# Side-chain chemistry of a minibinder against a Flavobacteriaceae orphan protein

This site on an orphan protein from Flavobacteriaceae mixes tyrosine-rich strands with loops bearing both aliphatic and charged side chains. A binder must cover its nonpolar patches without burying polar groups that have no partner. The starting design, a 68-residue minibinder, approaches it with a short strand and three helices.

Target sequence: MKTHKLVTIISIFMLLFTGGKINAQRVVVKTPRGTVVKARNPAVVYHKRVPAARVVKTVPRGAVVVNYSGLKYYYGAGVYYRYYNGNYMVIAAPIGIRVAVLPVGYTTIVVADSSYYYYQGNYYVKVDGTNEYEVVSPPKDITVEFLPEEAQIVEIDGKQYYEYAGTLYKVVITPKGKAFKVVGQLDE

Starting binder: QEEKETITRKELKKELYKFIREFKKNGKTVTFDNLIAAIQEKYPGFTNLFIRILDRLIQTGKIKIKFK

In silico complex, binder last:
Amino acid sequence: MKTHKLVTIISIFMLLFTGGKINAQRVVVKTPRGTVVKARNPAVVYHKRVPAARVVKTVPRGAVVVNYSGLKYYYGAGVYYRYYNGNYMVIAAPIGIRVAVLPVGYTTIVVADSSYYYYQGNYYVKVDGTNEYEVVSPPKDITVEFLPEEAQIVEIDGKQYYEYAGTLYKVVITPKGKAFKVVGQLDE
Amino acid sequence: QEEKETITRKELKKELYKFIREFKKNGKTVTFDNLIAAIQEKYPGFTNLFIRILDRLIQTGKIKIKFK
């Protein structure tokens, strides 16, 4: 006999605030131990990086151009680039972009009978009826062993997370050591 | 002046719209290259982050820019 269930009684207090401006509201959660007030839209704080981006003069041999939603990307060996001022900047794969070839070294993650193919922060699913893979947002609670260099530490309510491509991760300790667990998605 | 050490996601989006508004006000063409140049000057250390967010805003139709 050692499992205690915290009974959460959710009381939503709707503040009468009609000023056209938002985000003064709080979600009030009552528990058997007292009232918990949660910030509705906490700030997501990024720190500057040095260097601010990974940049190369040339893309790998065999890289292809992928046009997606009017934007041009270069893709080679699982890495995505944007061209700027004579250079190629390494970026996260945009959600929804499709590629014909998964990178060497991808891993497979199975969640609820769905297969996700993972490579350095990007999650792919096979597109039925095609020979393509689409970059998608991962479900919660997936754990991965590595994030790419471009993953950024963010602070939310004084706690540290990693953010990459709009996905939030927290650090967890597994028998293999440090890993990264998906905890949610940020709005764009 | 002083280089910013942090930026919030909300501030970043506001700054993107502010750059675009100021470009239009001053007759400067709103292109990817012009926006990134302004970002690198004012917000050194945040280039990758700005590009990712800008690309998503373009993809979703919330921002329109000239290519090339």

All structures and binding outcomes here are computed, not measured. Each candidate mutates the current lead, initially the starting design, and is compared with it.

## F67→E

With F67→E, predicted binding holds steady. Near the binder's C-terminus, phenylalanine rests against target G70 and L71, whereas glutamate only grazes them and K72. The aromatic ring appears dispensable here, but the mutation is not retained.

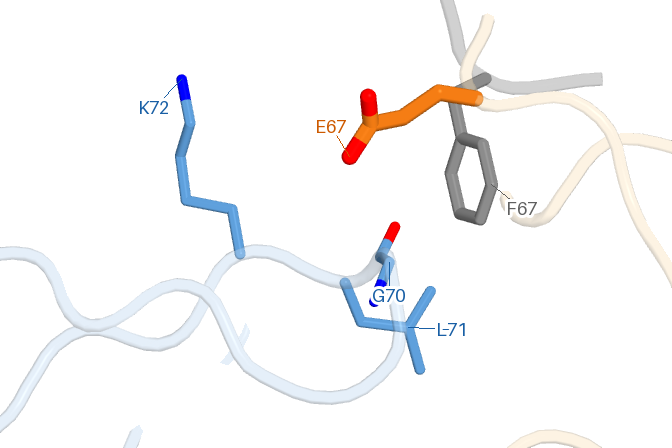
F67→E beside target G70, L71 and K72, with the old side chain gray, the new one orange and target residues blue, as in all close-ups. Dashes in these pictures mark polar contacts in a single prediction; only those that persist from model to model count as bonds in the text.

## D33→Q

The D33→Q variant is expected to associate as readily as the current lead, which stays in place. Both side chains lie against target Y84 from the binder's second helix, suggesting that this contact needs no negative charge.

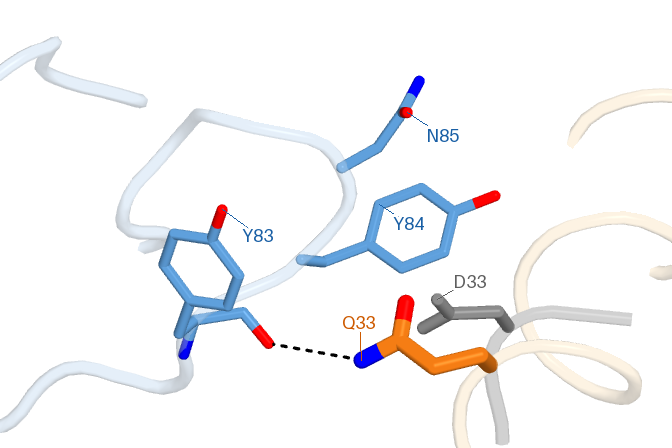
D33→Q with target Y83, Y84 and N85.

## A37→D

In this binder, A37→D does not appreciably alter modelled binding. Alanine, also in the second helix, hydrogen-bonds to target Y84 through its backbone, and aspartate bonds through its side chain. One polar link seemingly substitutes for another, and the lead keeps alanine.

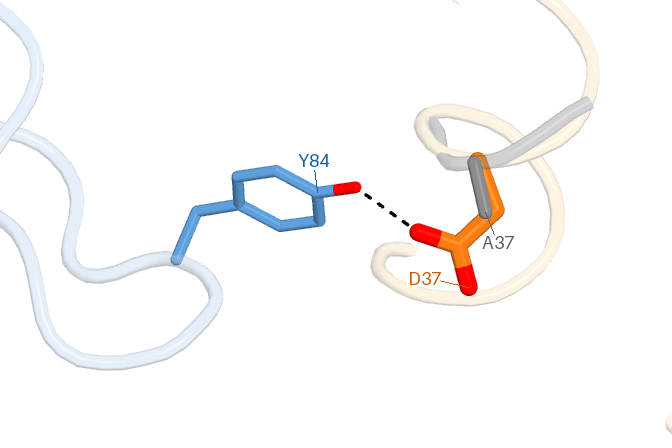
A37→D with target Y84.

## E5→L

For E5→L, the computed effect on binding is neutral. Leucine, just before the binder's strand, forfeits a salt bridge to target K48 but preserves both packing and the main-chain hydrogen bond with it. Those surviving contacts may matter more than the charge pair. The lead is unchanged.

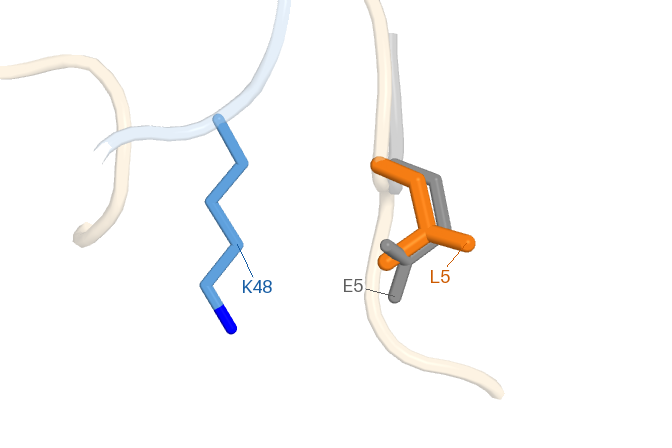
E5→L with target K48.

## I36→L

Were the binder to take on I36→L, the predicted result would be essentially no change in binding. This second-helix position keeps its contact with target Y84 and reaches target M89, while binder Q40 loses its hydrogen bond to Y84 and binder T47 leaves M89. Gains and losses may cancel, and isoleucine stays.

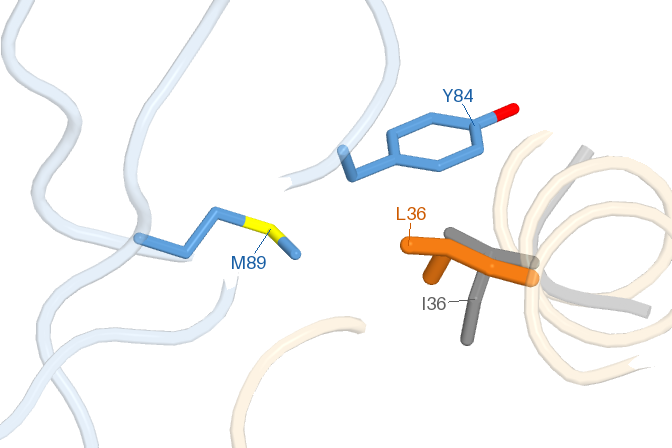
I36→L with target Y84 and M89.

## R9→Y

With R9→Y, modelled binding stays level. In the first helix, tyrosine preserves the main-chain bond to target V44 and the packing against target Y46 and L186. It trades arginine's hydrogen bonds to target Y46 and the D187 backbone for contact with D187. Either large side chain apparently covers this patch adequately, and arginine remains.

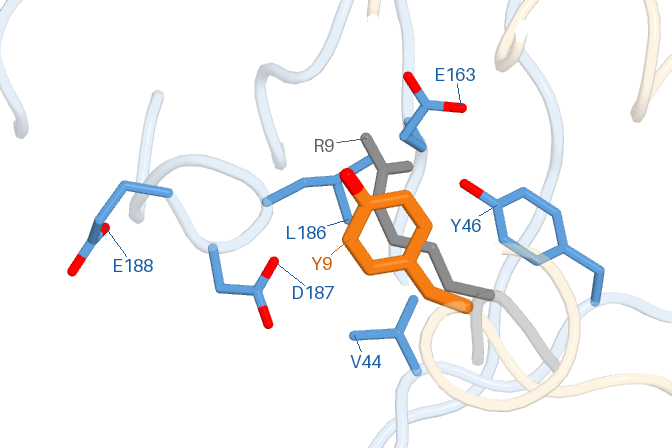
R9→Y with target V44, Y46, E163, L186, D187 and E188.

## L49→G

The L49→G variant is predicted to bind less readily than the current lead and is set aside. Leucine in the third helix lies against target Y46, while glycine merely brushes target Q152. Binder L12 now meets Y46, but binder T47 and N48 lose contacts with target M89 and V90. Lost nonpolar packing and glycine's poor helix propensity could both contribute.

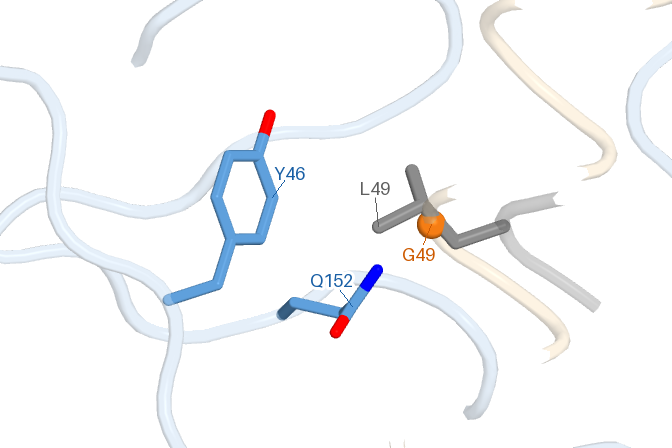
L49→G with target Y46 and Q152.

## Q40→D

In this binder, Q40→D leaves predicted binding much as it was. Glutamine in the second helix both contacts and hydrogen-bonds to target Y84, which the shorter aspartate scarcely reaches. As I36→L also suggests, that bond seems to contribute little. The lead retains glutamine.

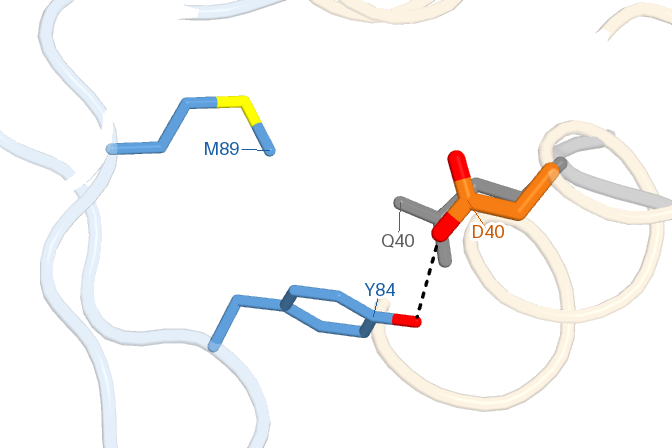
Q40→D with target Y84 and M89.

## N48→T

The computed verdict on N48→T is neutral, and it is not adopted. This third-helix position still meets target A53 but loses hydrogen bonds to the backbones of target A52 and V90. Elsewhere, binder D55 loses its bond to target Y73, and binder Q59 gains contact with target P94. The contacts do not clearly explain why these losses are tolerated.

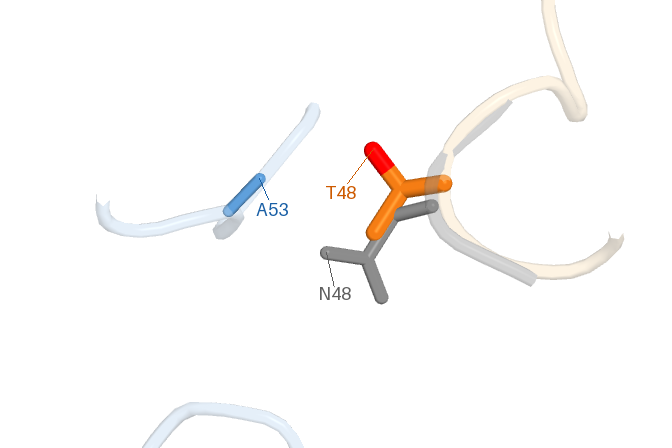
N48→T near target A53, with the old binder superposed on the new pose.

## R52→Y

Were the binder to take on R52→Y, the result would be an improvement in predicted binding. Arginine in the third helix forms a salt bridge with target E163. Tyrosine instead settles against target A92 and A165 and hydrogen-bonds to the A165 backbone. A ring covering small nonpolar side chains, with a partner for its hydroxyl, plausibly outweighs a charge pair competing with water. This candidate becomes the current lead.

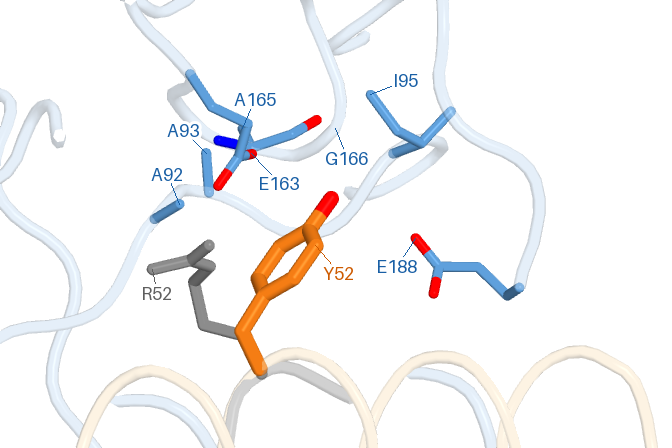
R52→Y with target A92, A93, I95, E163, A165, G166 and E188.

## T6→S

With T6→S, modelled binding weakens. Threonine in the binder's strand touches target V45 and H47, but serine, lacking the methyl group, keeps only H47. Neighboring binder E5 also loses its packing and salt bridge with target K48. Threonine's branching probably supports both strand geometry and nonpolar contact, and it stays.

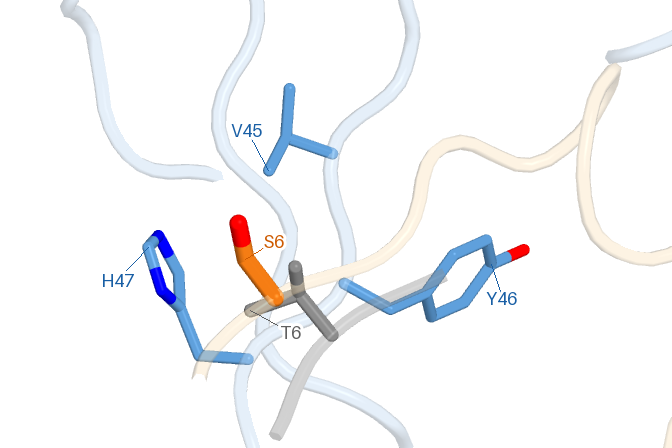
T6→S with target V45, Y46 and H47.

## I53→Y

The I53→Y variant is expected to associate less readily than the current lead and is dropped. Isoleucine in the third helix has no persistent target contact, and tyrosine only skims target E188. Meanwhile, binder E5 loses side-chain contacts with target K48, and binder D33 leaves target Y84. The larger ring may disturb the binder's own packing, though the contacts do not establish this.

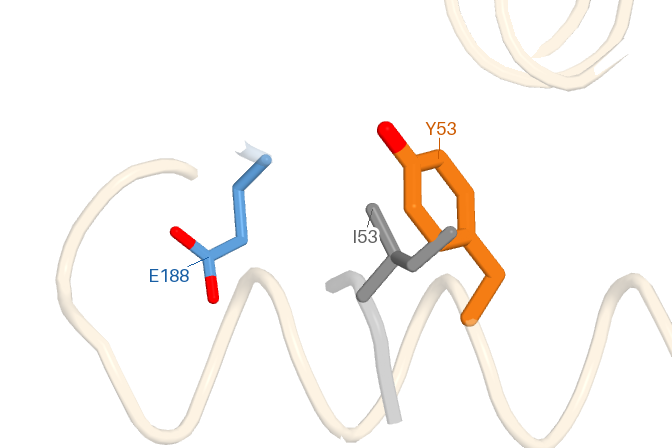
I53→Y with target E188.

## F67→A

In this binder, F67→A reduces predicted binding, so phenylalanine stays. Alanine loses the contacts with target G70 and L71, and the pose shifts, separating binder F32 from target R82 and binder D33 from target Y84. Since glutamate is tolerated here, side-chain reach may matter more than aromaticity, although the two mutations are made on different leads.

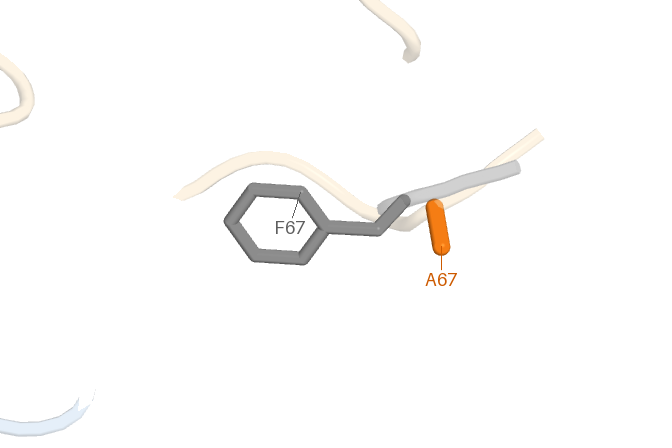
F67→A, with the old binder superposed on the new pose and no target residue near enough to draw.

## A37→G

For A37→G, the predicted effect on binding is neutral. The hydrogen bond to target Y84 comes from the binder's backbone and survives removal of the methyl group. Together with A37→D, this suggests a permissive position. Glycine is not carried forward.

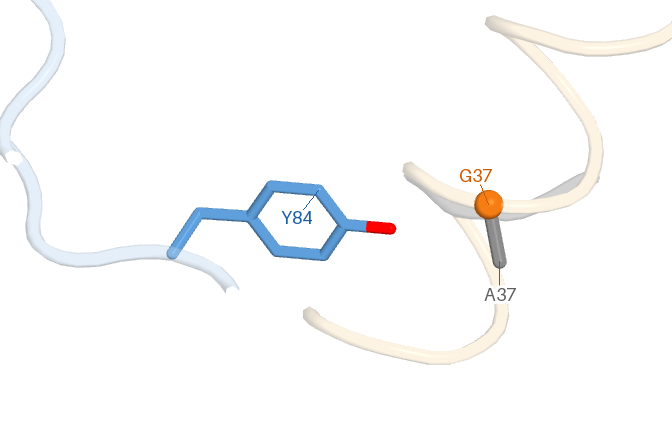
A37→G with target Y84.

## Q59→L

Were the binder to take on Q59→L, binding would be expected to remain about the same. In the current lead, this third-helix glutamine contacts target Y68 and S69 and hydrogen-bonds to target Y73. Leucine keeps Y68 and adds target L71 and P94, so nonpolar packing may offset the lost bond. Glutamine remains.

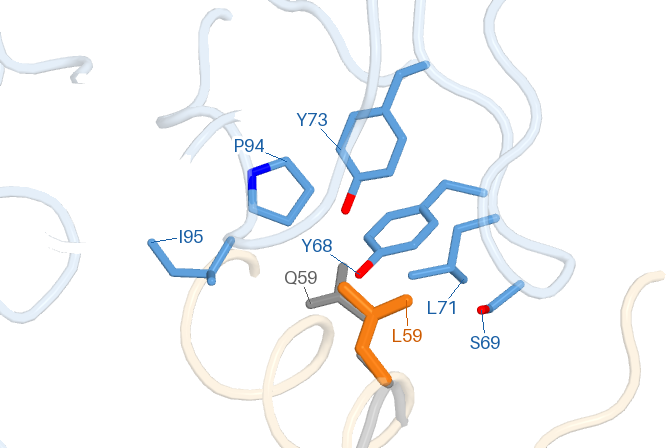
Q59→L with target Y68, S69, L71, Y73, P94 and I95.

## F46→L

With F46→L, predicted binding improves, and the mutation is kept. In the loop before the third helix, phenylalanine presses against target Y46, H47 and K48, whereas leucine only lightly meets target H47, K48, V50 and Q152. Binder K4 gains a backbone hydrogen bond to K48, and binder I7 now lies against it. Binder E5 moves its salt bridge from K48 to target R49, while binder T6 leaves H47. The smaller side chain may let the N-terminal segment seat more favorably.

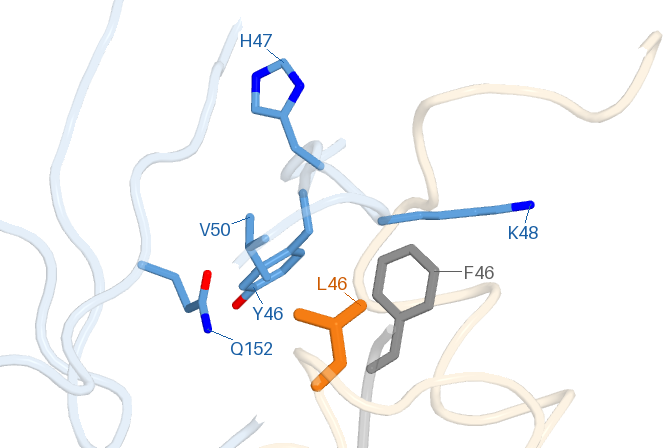
F46→L with target Y46, H47, K48, V50 and Q152.

## What the target asks of a binder

The best design overall carries F46→L + R52→Y. It is predicted to bind better than the starting design, with a confidently modelled interface.

Final binder: QEEKETITRKELKKELYKFIREFKKNGKTVTFDNLIAAIQEKYPGLTNLFIYILDRLIQTGKIKIKFK

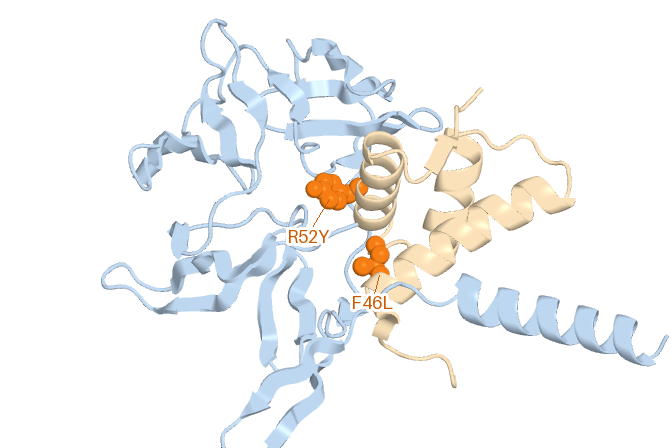
The final complex, with the target pale blue, the binder pale orange and the mutated side chains as orange spheres.

The predictions favor a binder whose positions 5, 7 and 9 pair through the main chain with target K48, Y46 and V44, with threonine at 6 against target V45. In the third helix, they favor leucine at 49 against target Y46 and tyrosine at 52 over target A92 and A165. At loop position 46, leucine is preferred to phenylalanine.

The binder's second helix covers target Y84 and tolerates the substitutions tried at 33, 36, 37 and 40, while positions 9 and 59 accept quite different chemistries. Binder F32, I51 and D55 also engage the patch around target R82, but their preferences are untested. The predictions argue against trimming binder position 6 to serine, 49 to glycine or 67 to alanine, and against enlarging 53 to tyrosine. Overall, they appear to reward well-fitted packing more than any individual salt bridge tested.